Nanobody variants against a Pseudomonas heme-binding protein

Target sequence: MKTKRVLGLADAELMLVASMEKATRENWKVSMAVVDEAGCLMTFRKLDGASVSSVQTAIEKARSAAVTRRPTKFFEDMVAEGRSGASMIHGVFPIEGGLPIVVEGEVVGGFAVSGLRSQLDIVLVETGLQALAAHQER

Starting nanobody: EVQLVESGGGLVQPGRSLTLSCAASGFIQSHTYMGWYRQAPGKQRELVAAILLDVTDYADSVKGRFTISRDNAKNSIYLQMNSLRPEDTALYYCAAFDYQKLKLYWGQGTQVTVSS

Structure prediction before any mutation:
């Protein structure tokens, strides 16, 4: 049998709080989701004013990143290049805004944001991931 | 794999300006999360400014005085520090974040001293 690192709720909350603080400073209206390595939801925030559609979209982006072990943008780019079948791959959500959470070369979860232009969604995701990385250096 | 080299530190009088530079080499992309941190003696390292794409973030203590910018062609970031105060005295570090490894890379730091 193999052992593996798993994402804890405290880690998920730390990332999400950091991203939420940035979104609040910018007055950005978003939903944010962290899922485990199986794509199961661990923590979630819908900021006041975020669109209804951003809720499930953030969850789906996070799940896609965890299960496929790739940024959701990877599949968005495949579709944009004419490989429209990428949107039919099981577990894929082909819209930028979700990143896998990688620890020691292993995907331990997914983190995603929805509600802005997709590049800004990623700014918030990376803000949370950077906060987790900084915490682990302690 | 990632190397960061800071420059531009020095001794300056209060109210003056200084520009820090950080050149990155190795596996760095134009949309890499990068930033400036500082550490005063006896204190914890704190974020000063960060940039990802064209989105910036600043510590409250430096808003309106400091400006972070990025030159993707030179793979570099800059910190323009205006209206310097003695409390800005610190060792300033460049950092880059690699989300694929969940790892922060640090430079060796450049000293900024603001003194009359």
């Amino acid at each position: 049998m193999k052992t593996k690192r798993v994402l804890g709720l405290a880690d998920a909350e730390l990332m999400l709080v950091a991203s939420m603080e940035k979104a609040t400073r910018e007055n950005w209206k978003v939903s944010m989701a962290v899922v485990d390595e199986a794509g199961c939801l661990m923590t979630f925030r819908k900021l006041d004013g975020a669109s209804v559609s951003s809720v499930q979209t953030a969850i789906e982006k996070a799940r896609s990143a965890a299960v496929t072990r790739r940024p959701t943008k990877f599949f968005e780019d495949m579709v944009a290049e004419g490989r429209s079948g990428a949107s039919m791959i099981h577990g894929v959500f082909p819209i930028e805004g979700g990143l896998p959470i990688v620890v020691e070369g292993e995907v331990v979860g997914g983190f995603a944001v929805s509600g802005l232009r997709s590049q800004l969604d990623i700014v918030l995701v990376e803000t949370g991931l950077q906060a987790l990385a900084a915490h682990q250096e302690r | 794999e990632v190397q960061l080299v800071e420059s531009g530190g020095g001794l300056v009088q209060p109210g003056r300006s200084l520009t820090l530079s950080c050149a990155a080499s190795g596996f760095i992309q134009s949309h890499t999360y990068m930033g400036w941190y500082r550490q005063a003696p006896g204190k914890q390292r704190e974020l000063v400014a960060a940039i990802l794409l064209d989105v910036t973030d600043y510590a409250d203590s430096v808003k309106g005085r400091f400006t972070i910018s990025r030159d993707n062609a030179k793979n570099s970031i800059y910190l323009q520090m205006n209206s310097l105060r003695p409390e800005d005295t610190a060792l300033y570090y460049c950092a880059a974040f690699d989300y694929q490894k969940l790892k922060l890379y640090w430079g060796q730091g450049t000293q900024v001293t603001v003194s009359s």

The target is a heme-binding protein from Pseudomonas. The site is mostly helical, running along target residues Gln119 to Glu137, with Lys22 and Arg25 on another helix and Leu99 and Val102 on a neighboring strand. Both chains are numbered sequentially, not by an antibody scheme. All structures and outcomes here are computed, and none is measured by experiment. Each step is compared with the baseline, the best design up to that point.

Step 1 is Tyr33→Lys in CDR1, where the tyrosine lies against target Glu126 and Gln130. If this change is made, binding is predicted to be far poorer. The variant has no reliable placement on the target. Lysine could in principle pair with the glutamate, but its thin, flexible chain probably cannot replace the broad face of a ring. Tyr33 stays.

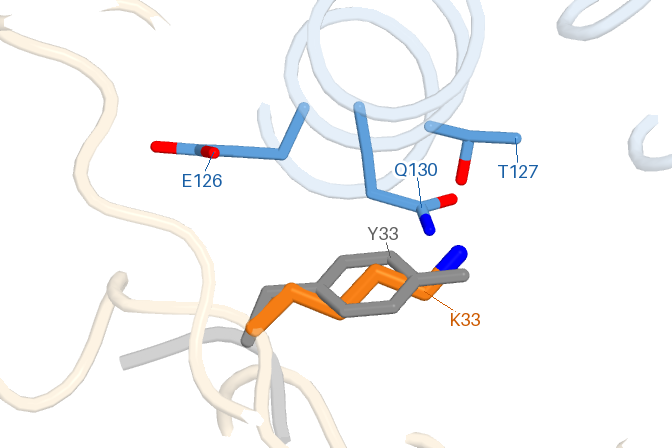
Tyr33→Lys beside target Glu126, Thr127 and Gln130, with the old side chain gray, the new one orange and target residues blue. Throughout, dashed lines are the polar contacts of just the one model drawn; a bond that most other predictions lack is treated as absent in the text.

Step 2 pairs Leu102→Val with Leu104→His in CDR3. Leu102 touches target Leu129, Leu132 and Ala133, while Leu104 covers target Ala133, Ala134 and Glu137. Predicted binding under these changes is impaired. Neither new residue keeps a steady contact, binder Phe97 leaves target Ala133, and binder Trp106 loses its hydrogen bond to target Glu137. Shorter or more polar side chains may cover this largely nonpolar patch less well, though the two effects cannot be separated. Both leucines stay.

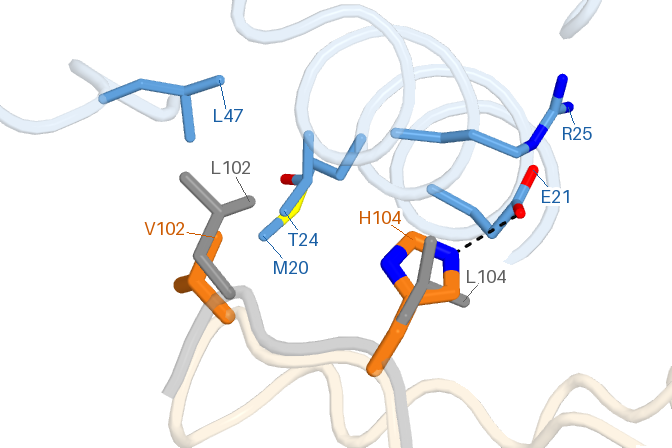
Leu102→Val and Leu104→His, with the old binder laid onto the new pose, near target Met20, Glu21, Thr24, Arg25 and Leu47.

Step 3 is Leu104→Val alone, at the contact with target Ala133, Ala134 and Glu137. In this mutant, modelled binding is diminished. Val104 makes a backbone hydrogen bond to target Glu137 but no longer meets the alanines. Alanine barely protrudes from a helix, so its partner has to supply the reach, and valine is probably too short. The baseline is unchanged.

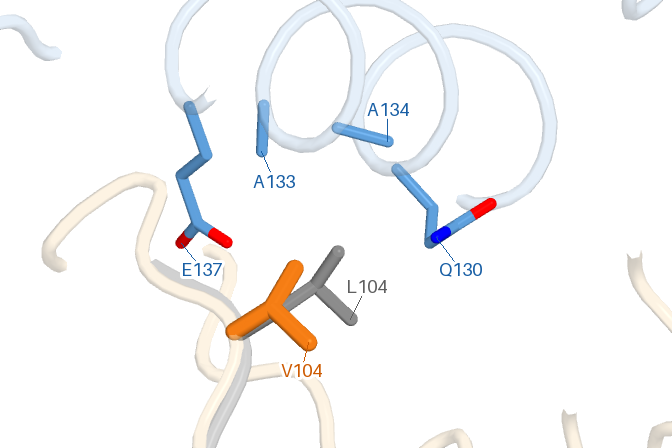
Leu104→Val beside target Gln130, Ala133, Ala134 and Glu137.

Step 4 combines Asp57→Gly in CDR2 with Leu104→Phe. The aspartate forms salt bridges with target Lys22 and Arg25, and the leucine sits over target Ala133 and Ala134. If both changes are made, binding is expected to be much poorer. No dependable complex emerges. Glycine gives up the charge pairing and phenylalanine may be too bulky for its place, so either could be responsible. Neither is kept.

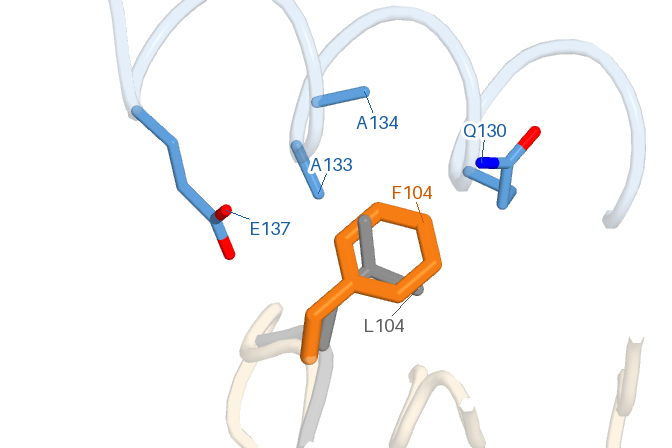
Leu104→Phe, with the variant laid onto the earlier pose, beside target Gln130, Ala133, Ala134 and Glu137.

Step 5 makes Val55→Leu in CDR2 and Tyr99→Trp in CDR3. The valine rests on target Trp28 and Val123, and the tyrosine on target Leu99 and Glu126. Computed binding under this pair is impaired, and the pose is too uncertain to read contacts from. Both changes add volume while keeping similar chemistry, which suggests limited room at one or both positions. The baseline stands.

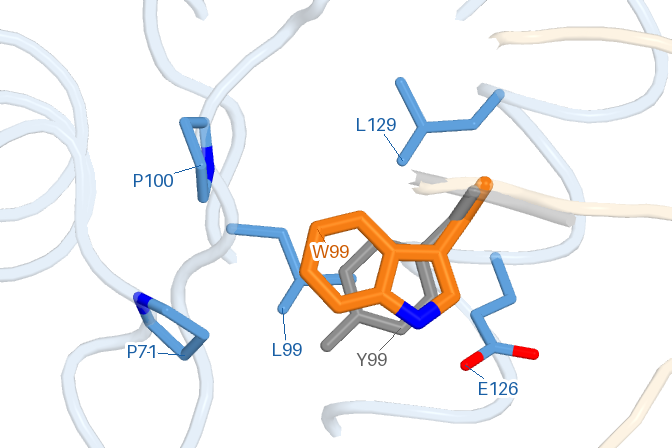
Tyr99→Trp among target Pro71, Leu99, Pro100, Glu126 and Leu129.

Step 6 joins Lys101→Glu with Leu104→Trp in CDR3. The lysine only grazes target Val102, whereas the leucine lies on target Ala133, Ala134 and Glu137. The mutant's predicted binding is greatly diminished, with no settled pose. A large indole may fit badly against the helix, but the charge reversal could also contribute. Both changes are dropped.

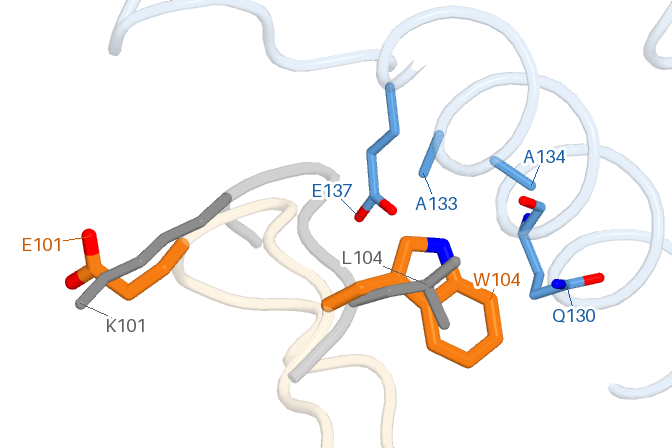
Leu104→Trp and Lys101→Glu, with the variant laid onto the earlier pose, and target Gln130, Ala133, Ala134 and Glu137.

Step 7 is Asp57→Tyr, replacing the binder's partner for target Lys22 and Arg25. With this change, binding is predicted to be far poorer. The nanobody cannot be placed with confidence. A neutral ring cannot form salt bridges and needs more room, so a small acid appears better suited to this basic patch. Asp57 stays.

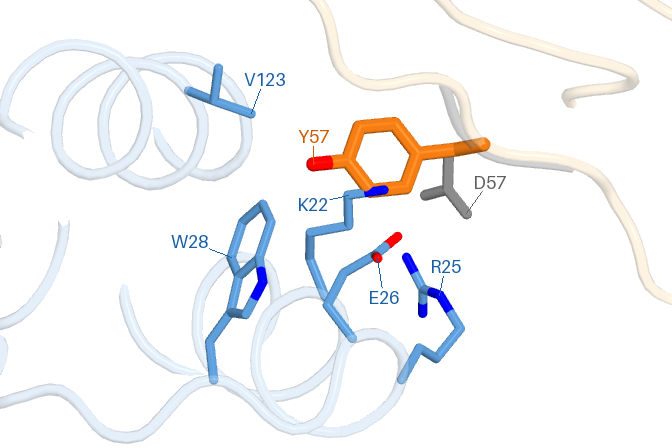
Asp57→Tyr, with the variant laid onto the earlier pose, near target Lys22, Arg25, Glu26, Trp28 and Val123.

Step 8 is Leu52→Trp in CDR2, where the leucine nestles against target Val123 and Glu126. Modelled binding under this change is severely impaired, and no trustworthy arrangement of the chains is found. The likely reason is steric: a rigid indole in a space that suits leucine could hold the nanobody away from the helix. Leu52 stays.

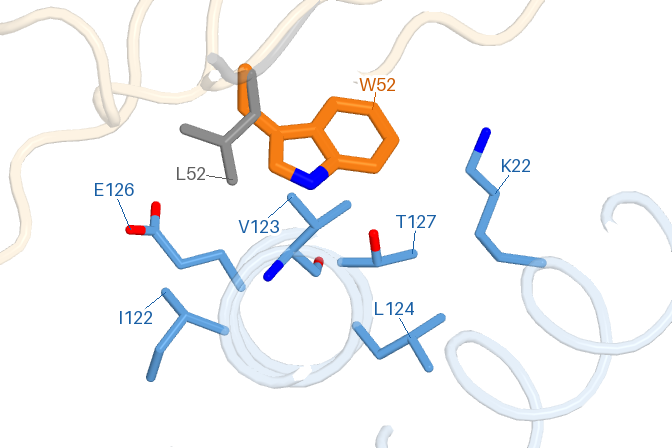
Leu52→Trp, with the variant laid onto the earlier pose, near target Lys22, Ile122, Val123, Glu126 and Thr127.

Step 9 is Phe97→Tyr in CDR3. The phenylalanine contacts target Leu129, Gln130 and Ala133. For this mutant, computed binding is sharply diminished, and its position on the target is unresolved. The only addition is a hydroxyl, which may crowd the helix or be buried without a hydrogen-bond partner. Even a conservative change can be costly in a close nonpolar contact. Phe97 stays.

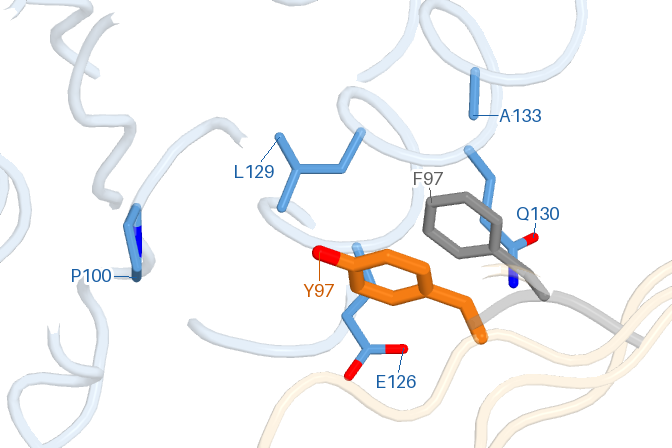
Phe97→Tyr among target Pro100, Glu126, Leu129, Gln130 and Ala133.

Step 10 is Leu102→Arg, at the binder's contact with target Leu129, Leu132 and Ala133. If arginine goes here, binding is expected to be far poorer. No convincing pose results. Those target side chains are all hydrocarbon, and probably offer nothing to repay the cost of stripping water from a charged group. The starting design remains the baseline.

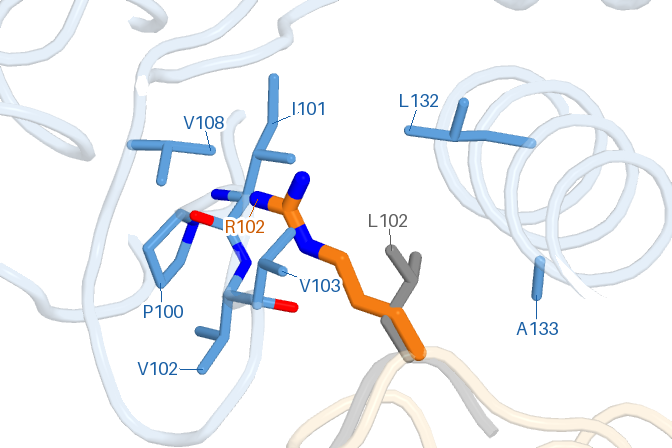
Leu102→Arg, with the variant laid onto the earlier pose, near target Pro100, Val102, Val103, Leu132 and Ala133.

Step 11 is Gln100→Thr in CDR3, where the glutamine just brushes target Val102. Predicted binding under this change is improved. Threonine touches the same residue just as lightly, so the contacts do not explain the gain. A shorter, beta-branched side chain might steady the loop, but that is conjecture. Thr100 enters the baseline.

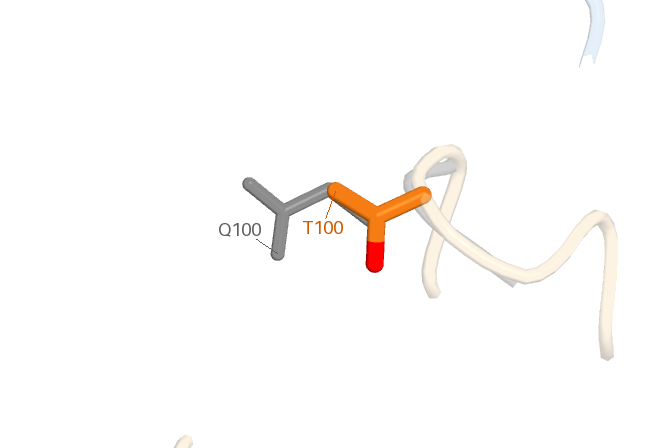
Gln100→Thr, with no target residue close enough to be drawn.

Step 12 is Leu53→Tyr in CDR2, where the leucine leans on target Gln119. In this mutant, modelled binding is greatly enhanced. Tyr53 keeps that contact and also reaches target Glu96, lying against it and forming a hydrogen bond. Nearby, binder Leu52 gains target Ile122, binder Val55 gains target Leu120, and binder Asp54 forms a salt bridge with target Arg117. In exchange, binder Tyr37 loses its hydrogen bond to target Gln130, and target Lys22 loses both its backbone hydrogen bond with binder Thr56 and its packing with binder Asp57. A longer side chain with a polar tip plausibly suits this polar edge of the site and lets CDR2 settle differently. Tyr53 is carried forward with Thr100.

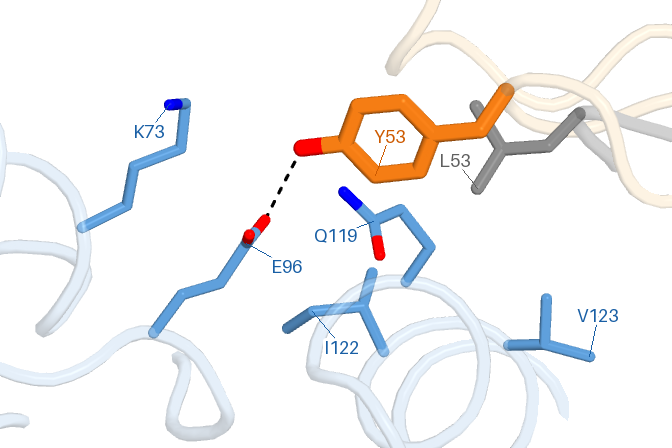
Leu53→Tyr among target Lys73, Glu96, Gln119, Ile122 and Val123.

Step 13 is Ser30→Glu, at a CDR1 position with no lasting contact with the target. If this change is made, binding is predicted to be comparable. The glutamate finds no steady partner either, and presumably stays in solvent. The baseline keeps Ser30.

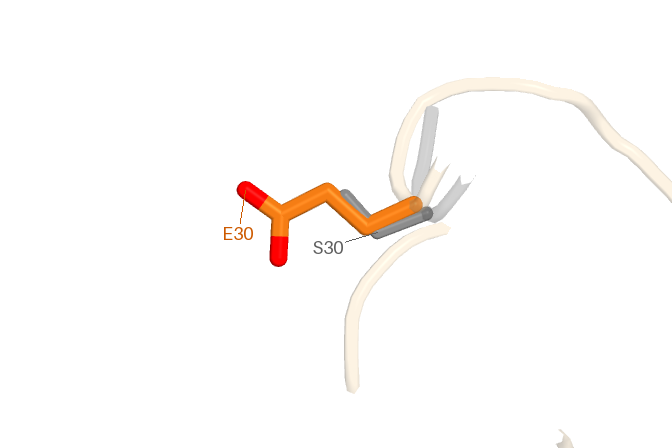
Ser30→Glu, with no target residue near enough to show.

Step 14 is Val55→Asp. In the current baseline, this valine touches target Leu120 and Val123. Computed binding under the change is roughly preserved. Asp55 still meets target Val123 and forms a salt bridge with target Lys22, but sits near the like charge of target Glu26. Binder Tyr33 gains contact with target Glu126, and the hydrogen bonds of binder Tyr37 and Thr56 return. Meanwhile binder Tyr53 lets go of target Glu96, and binder Leu52 of target Ile122. The gains and losses seem to cancel, and the baseline is unchanged.

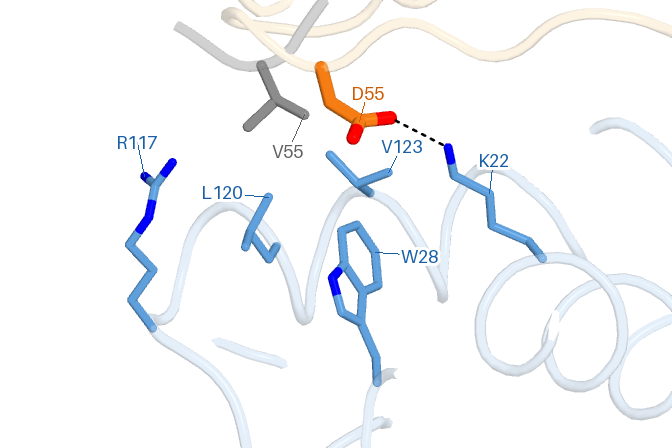
Val55→Asp among target Lys22, Trp28, Arg117, Leu120 and Val123.

Step 15 combines Phe97→Leu with Leu102→Tyr. Both original residues touch target Leu129 and Ala133, with the phenylalanine also on target Gln130 and the leucine on target Leu132. The mutant's predicted binding is greatly diminished, and it has no well-defined pose. Moving the ring from one position to the other may leave a gap at the first and crowd the second, though the share of each is unknown. Neither change is kept.

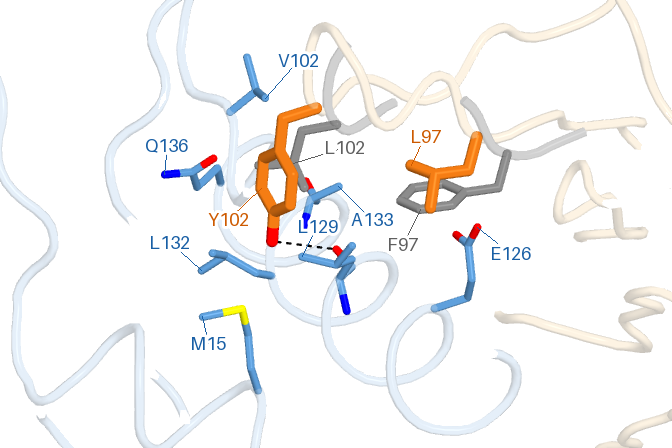
Leu102→Tyr and Phe97→Leu near target Met15, Val102, Leu129, Leu132, Ala133 and Gln136.

Step 16 pairs Ile28→Asp in CDR1 with Val55→Asp. The isoleucine has no stable contact with the target, and the valine lies on target Leu120 and Val123. If both changes are made, binding is expected to be better. Asp55 again pairs with target Lys22 and touches target Val123, close to target Glu26. Binder Tyr33 gains target Glu126 and Thr127, and binder Tyr37 regains its hydrogen bond to target Gln130, while the contacts of binder Tyr53 with target Glu96 and binder Leu52 with target Ile122 are lost. Since Val55→Asp alone is about neutral, the gain seems to need Asp28, either by itself or in combination. Asp28 has no steady partner on the target, so its contacts do not explain why. Both changes are kept.

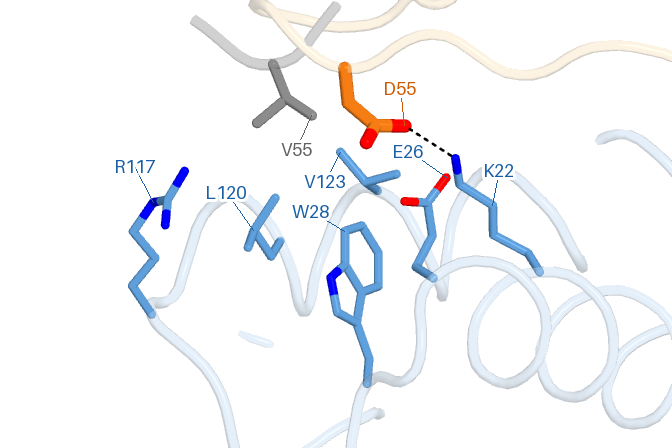
Val55→Asp among target Lys22, Glu26, Trp28, Arg117, Leu120 and Val123.

The best design overall carries Ile28→Asp, Leu53→Tyr, Val55→Asp and Gln100→Thr. Its interface is modelled with confidence, and it is predicted to bind far better than the starting nanobody.

Final nanobody: EVQLVESGGGLVQPGRSLTLSCAASGFDQSHTYMGWYRQAPGKQRELVAAILYDDTDYADSVKGRFTISRDNAKNSIYLQMNSLRPEDTALYYCAAFDYTKLKLYWGQGTQVTVSS

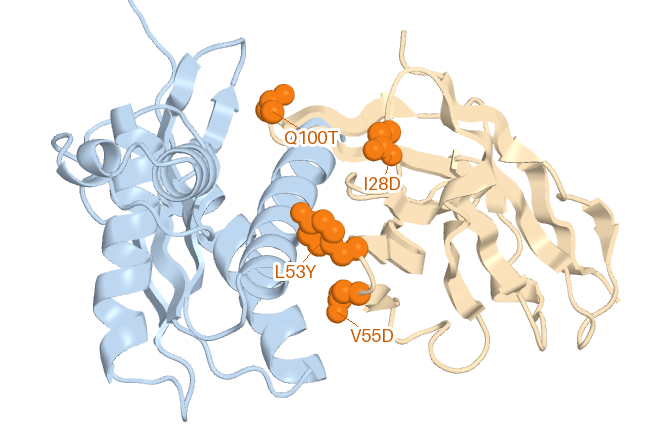
The whole final complex, with the target pale blue, the binder pale orange and the side chains that differ from the start as orange spheres.

The predictions favor a binder that covers the target helix from Val123 to Glu137 with closely fitted side chains. In CDR3, that means Phe97, Leu102 and Leu104 over the nonpolar patch of target Leu129, Leu132, Ala133 and Ala134. It also means a ring at binder position 33, against target Glu126, Thr127 and Gln130, and a leucine-sized residue at binder position 52. Binder Tyr99 spans target Pro71, Leu99 and Glu126, while framework Tyr37 and Trp106, which are never varied, hydrogen-bond to target Gln130 and Glu137 respectively.

Around this core, the predictions favor polar side chains on the binder: aspartate at 57 for target Lys22 and Arg25, and tyrosine at 53 beside target Gln119. That tyrosine gives the largest predicted gain, although its bond to target Glu96 is absent from the final model. Binder position 55 accepts valine or aspartate. Thr100 is favored, as is Asp28 together with Asp55, for reasons the contacts leave open. The changes to avoid in the binder are a positive charge at 33 or 102, a hydroxyl on the ring at 97, a large ring at 52 or 57, and a shorter side chain at 104. Rings at 104 also fare poorly, though they appear only alongside other changes.